The target is an antibiotic biosynthesis monooxygenase from a Dehalococcoidia bacterium, possibly a single domain of it. The site combines the hydrophobic face of several strands with a proline-containing loop and neighboring helices.

Target sequence: MQSPPSCSRLQDIPCRDGGIAPLARQCRNGRVRFPAPVLYDAPAETTRRRAPMPTVGVVARFTIQADKTDEFARVANEFVVAPSQQEKGCIRYELWQDNEDPTIFAMVEEWESDEDLNAHLANAGSRGGPSLGDYMAGPPDMRRFSKTGG

Starting minibinder, 66 residues: QSEELLEKLAEEFREEYKDEDESDVEEFIEELKEKVKKGEVLLGDLNLYFQYFGGKLRKKRKEKEQ

Co-folded model of the target and the binder:
């Protein structure tokens, strides 16, 4: 959801769309100066404002062969992170490296629903690029998390 | 359900590596089944674990070339 287009700095501001204006899609519509009396009828609950299903967090941890950590990061970012960020429901998909042990990495993810995450997992074999297994020095693990707050 | 998913993935793994040493392939599958039974590996981990095993099989093949 983000690469906002363009409206941030006076000419190209990324919006602080105030999160409240999700209605219109592109950030250039986020400038709202609604008069105080008229709320922002934008959220005409037209949308299902019912409490949406909670998002799903994921942390997947990898131990990588010591001589392949730079290559792993490059390959994973190009062939896994970048494509995953474009998938339906992906809120976050980032690869992180441990500050004390450079062979340990974590993929930190957030998805709008379990369904979106399951679809992502079903597509894992259809991405191009090398298998991440060729870089691993030990077994990985992956856990799903529920967000506990805002 | 959970056993069904594990067996499906194991069969896909066997087919993918059908030309490799069958005892190595089956050893990895049995190791994974034991870990799942003990709660040490969750079903959500299975795809990553099979990728890890694939890497180990490829590494073993390269070592035989020495």
């Amino acid at each position: 959801m983000q690469s906002p287009p363009s409206c941030s700095r006076l000419q190209d501001i990324p919006c602080r769309d105030g999160g409240i204006a999700p209605l219109a899609r592109q950030c250039r519509n986020g400038r709202v100066r609604f008069p105080a009396p008229v709320l922002y009828d934008a959220p005409a609950e037209t949308t299902r404002r019912r409490a949406p299903m909670p998002t799903v967090g994921v942390v997947a941890r990898f131990t990588i062969q010591a001589d392949k950590t730079d290559e792993f990061a490059r390959v994973a970012n190009e062939f896994v992170v970048a494509p995953s960020q474009q998938e339906k429901g992906c809120i976050r998909y980032e690869l992180w490296q441990d500050n004390e042990d450079p062979t340990i990495f974590a993929m930190v993810e957030e998805w709008e629903s379990d369904e979106d995450l399951n679809a992502h997992l079903a597509n894992a074999g259809s991405r191009g690029g090398p298998s991440l297994g060729d870089y691993m020095a030990g077994p990985p693990d992956m856990r799903r998390f529920s967000k506990t707050g805002g | 359900q959970s056993e069904e998913l594990l067996e499906k993935l194991a069969e896909e793994f066997r087919e993918e590596y059908k030309d490799e040493d069958e005892s190595d392939v089956e050893e990895f599958i049995e190791e994974l089944k034991e870990k799942v039974k003990k709660g040490e590996v969750l079903l959500g981990d299975l795809n990553l674990y099979f990728q890890y095993f694939g890497g180990k099989l490829r590494k073993k093949r390269k070592e035989k070339e020495q």

All structures and binding effects here are computed, so however plausible they look, none has been measured.

The binder docks mainly through its third helix, which holds every mutated position from 43 to 59. Its Leu48 sits against target Phe62, Pro140 and Met142, its Tyr49 and Tyr52 cover the loop around target Pro139, and its Arg58 hydrogen-bonds to target Ser131 and forms a salt bridge with Asp134. Each step mutates the working design, meaning the best binder so far, and is compared with it.

Step 1 combines Leu5Glu in helix 1 with Gly54Ala and Gly55Asn. Of the original residues, only Gly55 reaches the target, grazing its Gly133 and Asp134. The variant is predicted to bind worse, and it has no reliable docked position. Crowding at position 55 is one possibility, but the three effects cannot be separated.

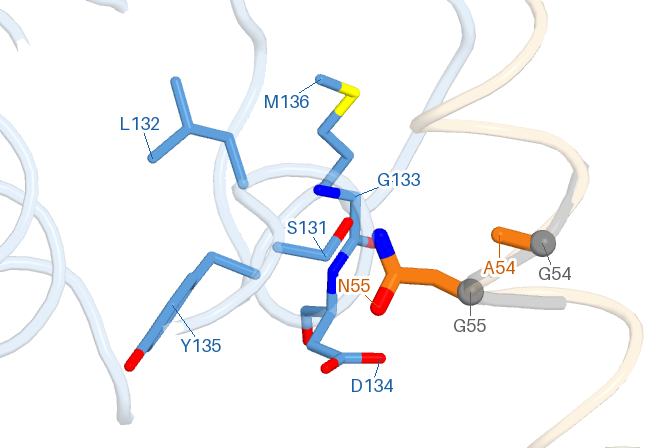
Gly55Asn and Gly54Ala are overlaid on the earlier pose, with old side chains in gray, new ones in orange and target Ser131 through Met136 in blue. In every panel, a dashed line is a polar contact in that particular model; a bond that most other predictions lack is treated as absent in the text.

Step 2 tries Asn47His and Tyr49Ala. Asn47 lightly contacts target Leu121, while Tyr49 rests on target Pro139. The calculation disfavors the pair and cannot place the binder with confidence. Aromatic rings stack well on proline, so cutting the tyrosine back to a methyl group plausibly costs useful packing, though the histidine may share the blame.

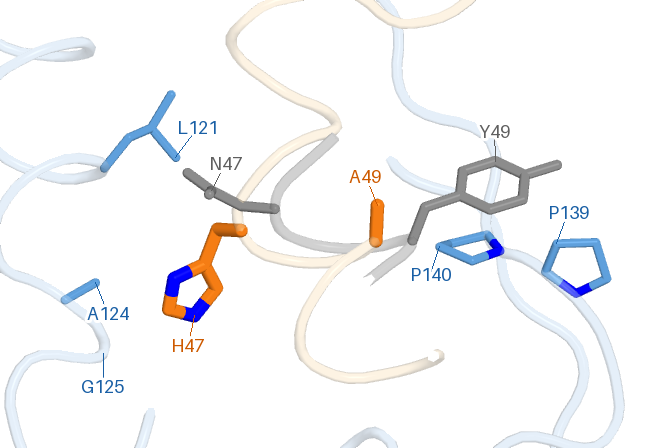
Asn47His and Tyr49Ala appear with target Leu121, Ala124, Pro139 and Pro140.

Step 3 introduces Glu22Pro in helix 2, Asp45Ser and Lys59Arg. Only Asp45 has steady contacts, lying against target Met142 and hydrogen-bonding to its backbone. This set is predicted to be beneficial and becomes the working design. Ser45 keeps the hydrogen bond, Arg59 brushes target Gln65 and Met136, and the binder shifts, its Leu48 losing contact with target Met142. Serine may offer the same bond without the cost of partly burying a charge, but it is not tested alone.

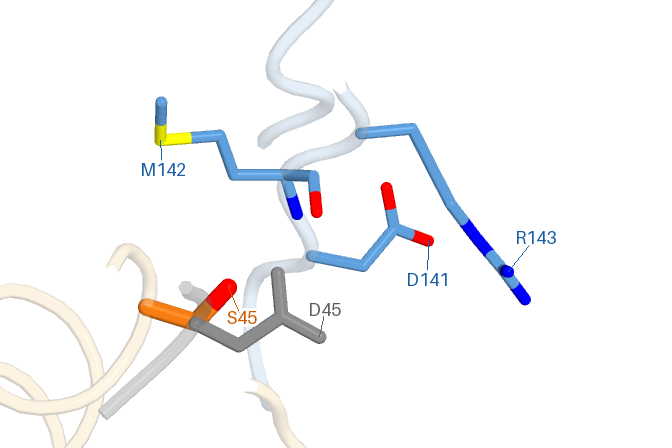
Asp45Ser is shown beside target Asp141, Met142 and Arg143.

Step 4 is Glu16Lys, at a helix 1 position with no lasting target contact. It is predicted to bind better and is kept. Lys16 also stays clear of the target, yet binder Ser45 gains a hydrogen bond to target Asp141, and binder Asn47 loses one to the backbone of target Leu121. No direct contact explains the gain; making an acidic binder less negative might act at a distance.

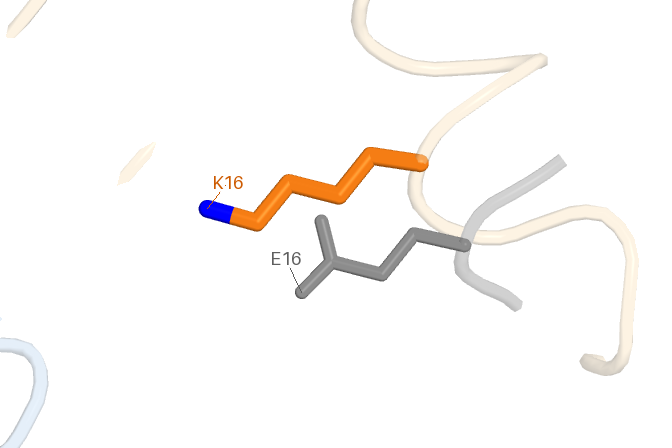
Glu16Lys is shown with no target residue near enough to draw.

Step 5 makes Gly55Arg, where the glycine just reaches target Gly133 and Asp134. Predicted binding is far worse, and no dependable pose emerges. The helix probably passes too close to the target here to accommodate a large side chain.

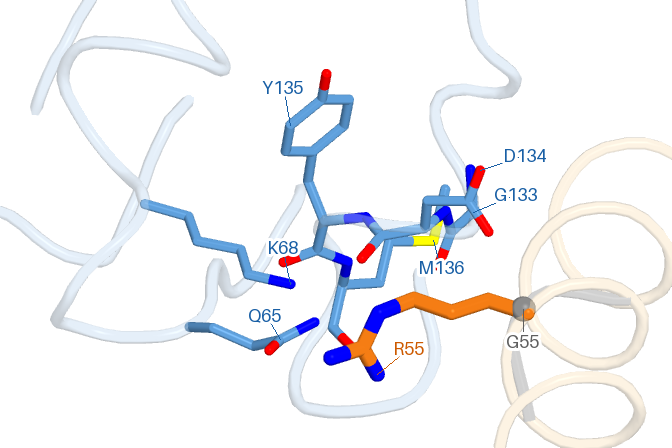
Gly55Arg is overlaid on the earlier pose near target Gln65, Lys68 and Gly133 through Met136.

Step 6 brings Gly44Tyr, Ser45Arg and Leu48Phe. Gly44 skims target Met142, Ser45 bonds to target Asp141 and the Met142 backbone, and Leu48 nestles against target Phe62 and Pro140. The combination is predicted to be strongly deleterious, with the docking left uncertain. Enlarging three neighbors at once may overfill the center of the interface.

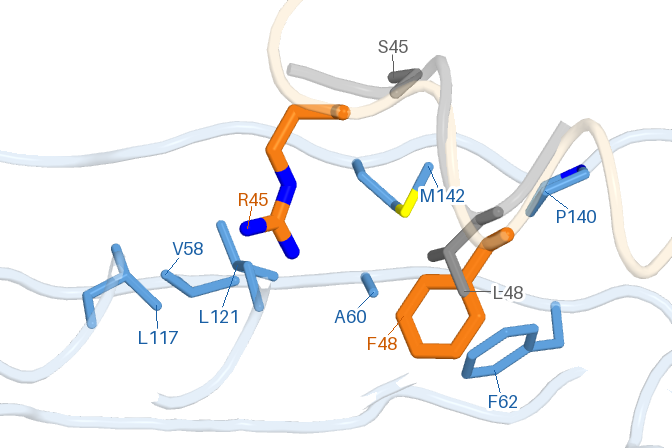
Leu48Phe and Ser45Arg are drawn with target residues including Phe62, Pro140 and Met142.

Step 7 tests Leu42Asp, Gln51His and Tyr52Gln. Leu42, in the loop before helix 3, leans on target Arg143. Gln51 grazes target Ser131 through Gly133 and Met136, and Tyr52 covers target Met136, Gly138, Pro139 and Pro140. The calculation heavily disfavors this variant and finds no convincing pose. Losing the broad ring at 52 is a likely contributor, since glutamine offers little nonpolar surface.

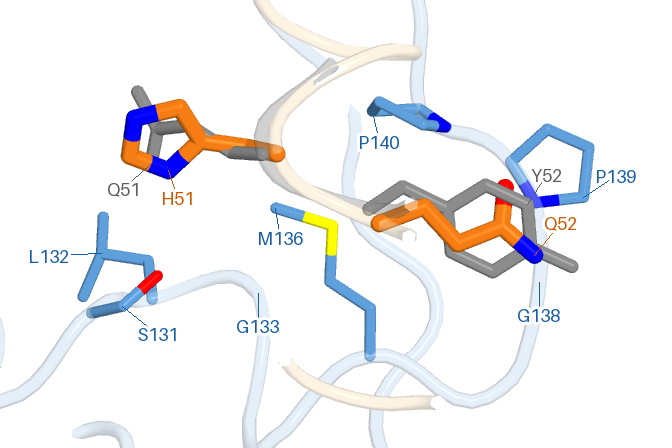
Tyr52Gln and Gln51His are superimposed on the earlier pose by target Gly133, Met136, Pro139 and Pro140.

Step 8 joins Ser45Ile and Leu48Ile with Gly55Arg. The old residues meet the target at Asp141 and Met142, Phe62 and Pro140, and Gly133 and Asp134, respectively. The variant is predicted to bind much worse and cannot be reliably placed. Gly55Arg could account for that by itself, as step 5 shows, so little can be concluded about the isoleucines.

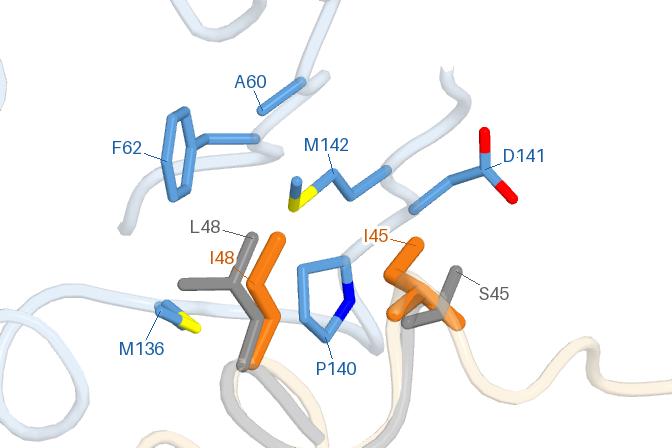
Leu48Ile and Ser45Ile are laid over the earlier pose near target Phe62, Pro140, Asp141 and Met142.

Step 9 pairs Gly55His with Arg59His. Gly55 lies beside target Gly133 and Asp134, and Arg59 now hydrogen-bonds to the backbone of target Asp134 and Met136. The predicted effect is severely deleterious, again without a trustworthy pose. This fits a shortage of room at 55, and histidine may also be too short to replace the arginine's bonds.

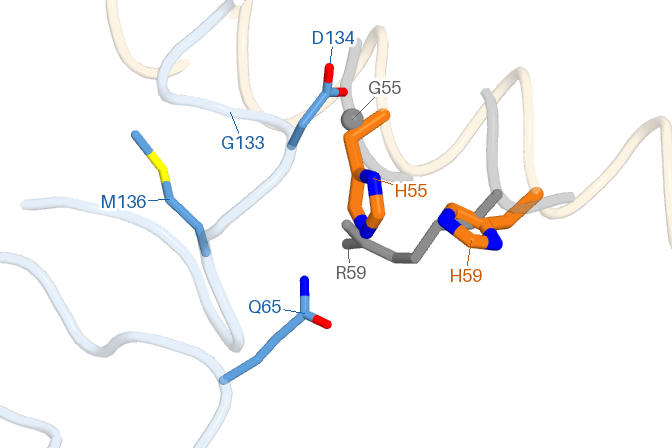
Gly55His and Arg59His appear with target Gln65, Gly133, Asp134 and Met136.

Step 10 makes Leu42Lys, Tyr49His and Gln51Tyr, replacing residues that touch target Arg143, Pro139 and, faintly, the stretch around Gly133. The calculation disfavors the set. In a shifted pose, Lys42 still meets target Arg143, His49 moves to target Pro140, and Tyr51 makes only glancing contacts. Binder Leu48 regains target Met142, but Ser45 loses its bond to target Asp141. A smaller, more polar ring at 49 may cover the prolines less well.

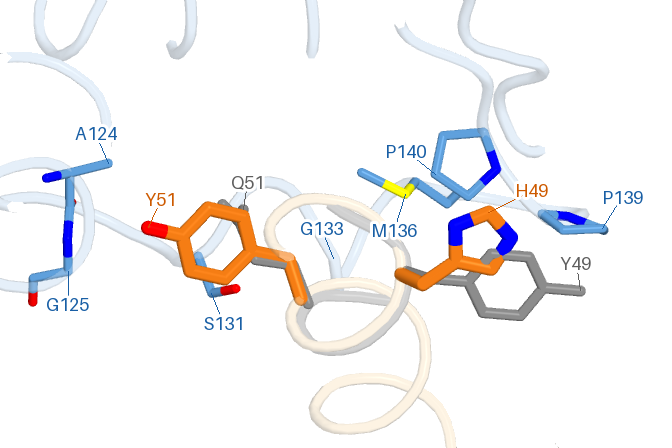
Gln51Tyr and Tyr49His are shown among target Ala124, Ser131, Met136, Pro139 and Pro140.

Step 11 applies Tyr49Phe, Tyr52Phe and Arg59Tyr. The tyrosines lie on the target's proline loop, and Arg59 bonds to the target backbone at Asp134 and Met136. This design is predicted to bind far worse. Both phenylalanines preserve the packing, with Phe49 adding target Pro140, but Tyr59 has no steady contact and the bond from Ser45 to target Asp141 disappears. Lost polar contacts seem the likeliest cause, although the missing hydroxyls could matter too.

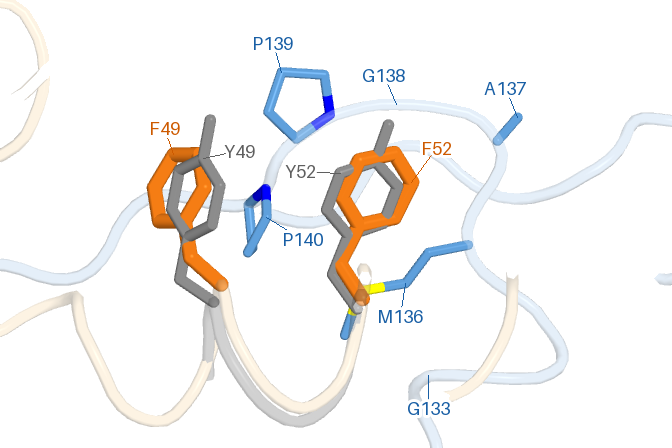
Tyr52Phe and Tyr49Phe are drawn against target Gly133 and Met136 through Pro140.

Step 12 is Tyr52Leu alone, replacing the ring that spans target Met136 and Gly138 through Pro140. It is strongly disfavored by the calculation, which yields no settled pose. Hydrophobicity alone appears insufficient: a branched leucine probably cannot cover this loop as a flat ring does.

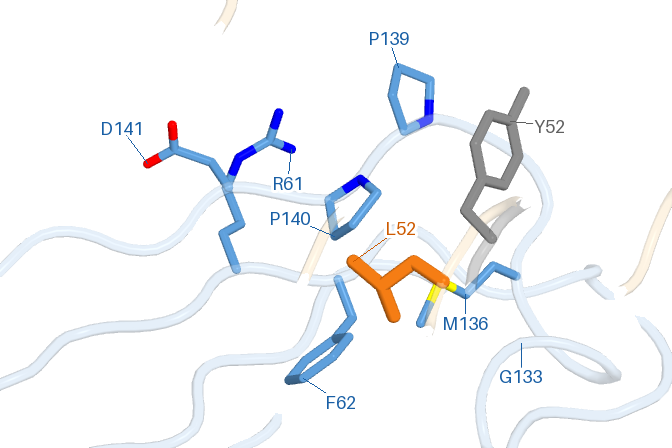
Tyr52Leu is overlaid on the earlier pose beside target Phe62, Met136, Pro139 and Pro140.

Step 13 couples Ser45Glu with Leu48Phe. Ser45 bonds to target Asp141 and Met142, and Leu48 contacts target Phe62 and Pro140. The pair is predicted to be highly deleterious. Phe48 keeps the same partners, Glu45 retains the backbone bond to target Met142, and binder Asn47 even regains its bond to target Leu121, so the contacts explain little. Glu45 does touch target Asp141 without bonding to it, suggesting charge repulsion, and the larger ring may fit awkwardly.

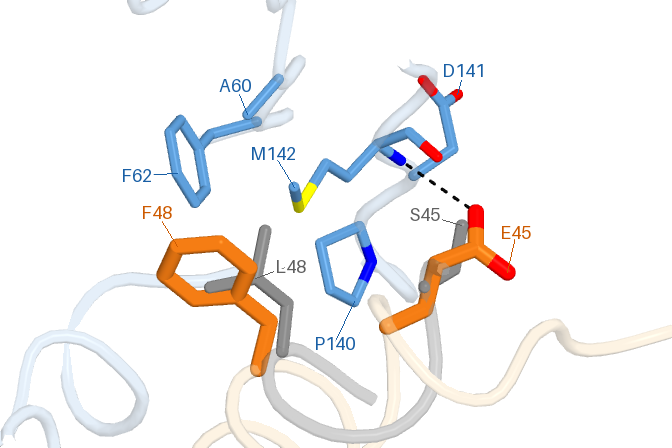
Leu48Phe and Ser45Glu appear with target Ala60, Phe62 and Pro140 through Met142.

Step 14 tries Leu42Lys with Gly44Met. Leu42 rests on target Arg143, while Gly44 hardly reaches target Met142. The calculation favors the pair, and both are carried forward. Met44 packs against target Val58, Leu117, Met142, Arg143 and Arg144, while Lys42 stays against Arg143 despite their like charges. Binder Tyr49 adds target Pro140, and Ser45 loses its bond to target Asp141. Flexible methionine filling unused hydrophobic space is the more plausible source of the gain, though no variant isolates it.

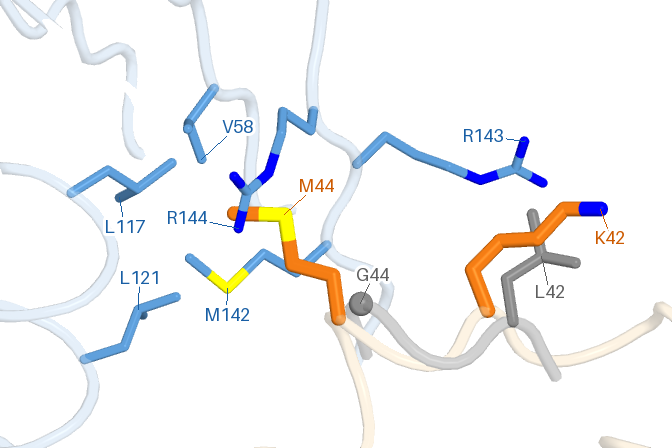
Gly44Met and Leu42Lys are shown with target Val58, Leu117, Leu121 and Met142 through Arg144.

Step 15 combines Glu3Leu, Lys42Glu and Met44Tyr. Glu3 in helix 1 has no steady contact, Lys42 adjoins target Arg143, and Met44 reaches the patch around target Val58. The result is predicted to bind worse. Glu42 leaves the interface instead of forming a salt bridge. Tyr44 bonds to the backbone of target Arg144 but loses Val58 and Leu117, and binder Ser45 trades its bond to target Met142 for packing. A rigid ring may be unable to follow methionine into that patch.

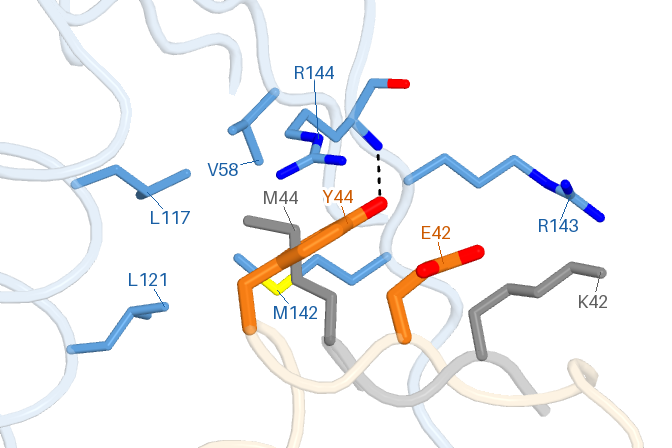
Met44Tyr and Lys42Glu are drawn near target Val58, Leu117 and Met142 through Arg144.

Step 16 introduces Tyr17Asn in helix 1, Lys33Arg in helix 2 and Tyr49Trp. Only Tyr49 engages the target, at Pro139 and Pro140. The mutations are predicted to be beneficial together, and all enter the working design. Trp49 covers both prolines and hydrogen-bonds to the backbone of target Pro140, while binder Lys42 stops packing against target Arg143. Asn17 and Arg33 stay off the interface, so the indole, with its wide face and NH donor, is the likeliest contributor.

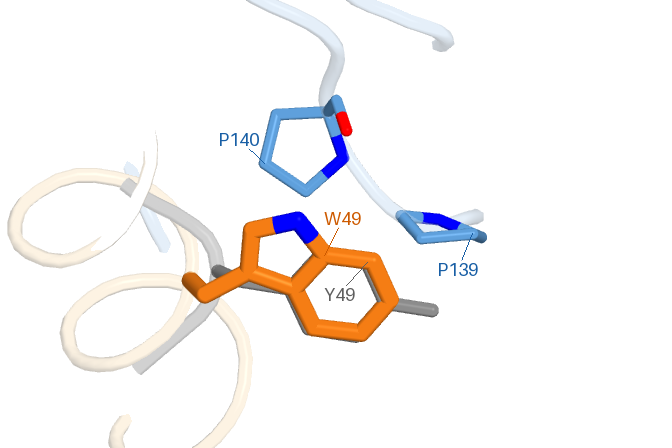
Tyr49Trp is shown next to target Pro139 and Pro140.

Step 17 makes Phe28Tyr in helix 2, Leu43Ala and Tyr52Trp. The first two positions lack steady target contacts, while Tyr52 lies across target Met136 and Gly138 through Pro140. This variant is predicted to bind better and is adopted. Trp52 keeps those partners and adds target Ala137; Tyr28 and Ala43 remain out of contact. Binder Lys42 no longer sits close to target Arg143, and Ser45 and Trp49 lose their bonds to the target backbone. Wider ring coverage and less repulsion may outweigh those losses, though the credit cannot be divided.

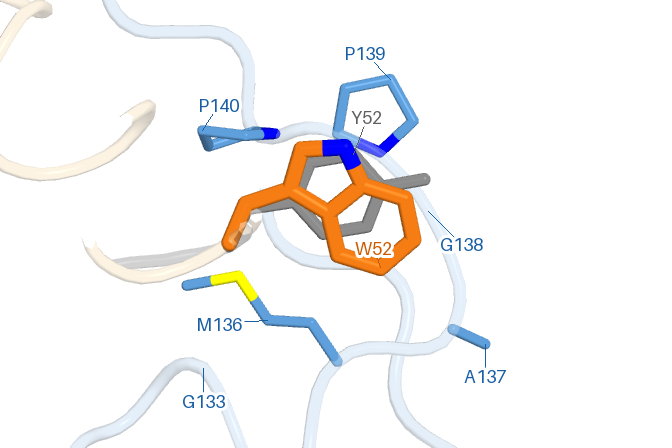
Tyr52Trp appears with target Gly133 and Met136 through Pro140.

The step 17 design is the best overall and is predicted to bind far better than the start, with a confidently modelled interface. It carries Glu16Lys, Tyr17Asn, Glu22Pro, Phe28Tyr, Lys33Arg, Leu42Lys, Leu43Ala, Gly44Met, Asp45Ser, Tyr49Trp, Tyr52Trp and Lys59Arg.

Final sequence: QSEELLEKLAEEFREKNKDEDPSDVEEYIEELREKVKKGEVKAMSLNLWFQWFGGKLRRKRKEKEQ

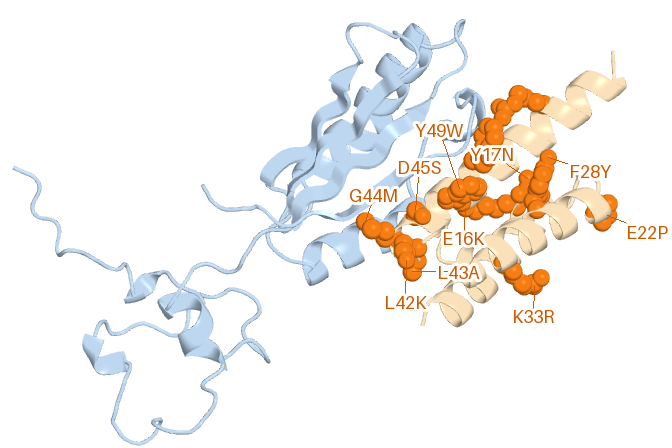
The final complex has the target in pale blue and the binder in pale orange, with side chains that differ from the start as orange spheres.

For this target, the predictions favor a helix with a hydrophobic center and a polar edge. On the binder, that means a flexible methionine at 44 reaching target Val58 and Met142, a small serine at 45, and leucine at 48 against target Phe62, Pro140 and Met142. Broad aromatics are preferred at 49 and 52 over the target's proline loop, with tryptophan at both in the best design. Along the edge, binder Asn47 touches target Ala124, Gln51 and Arg59 bond to the target backbone at Leu132 and Gly133 respectively, and Arg58 holds target Ser131 and Asp134.

The clearest things to avoid, each disfavored as a single mutation, are arginine in place of binder Gly55 and leucine in place of the ring at 52. Combined mutations also argue, less firmly, against other replacements at 55, bulky residues at 45, phenylalanine at 48, tyrosine at 44, smaller residues at 49 and the loss of Arg59. Across the later improvements, the predictions appear to reward well-fitted nonpolar surface even when individual hydrogen bonds are given up.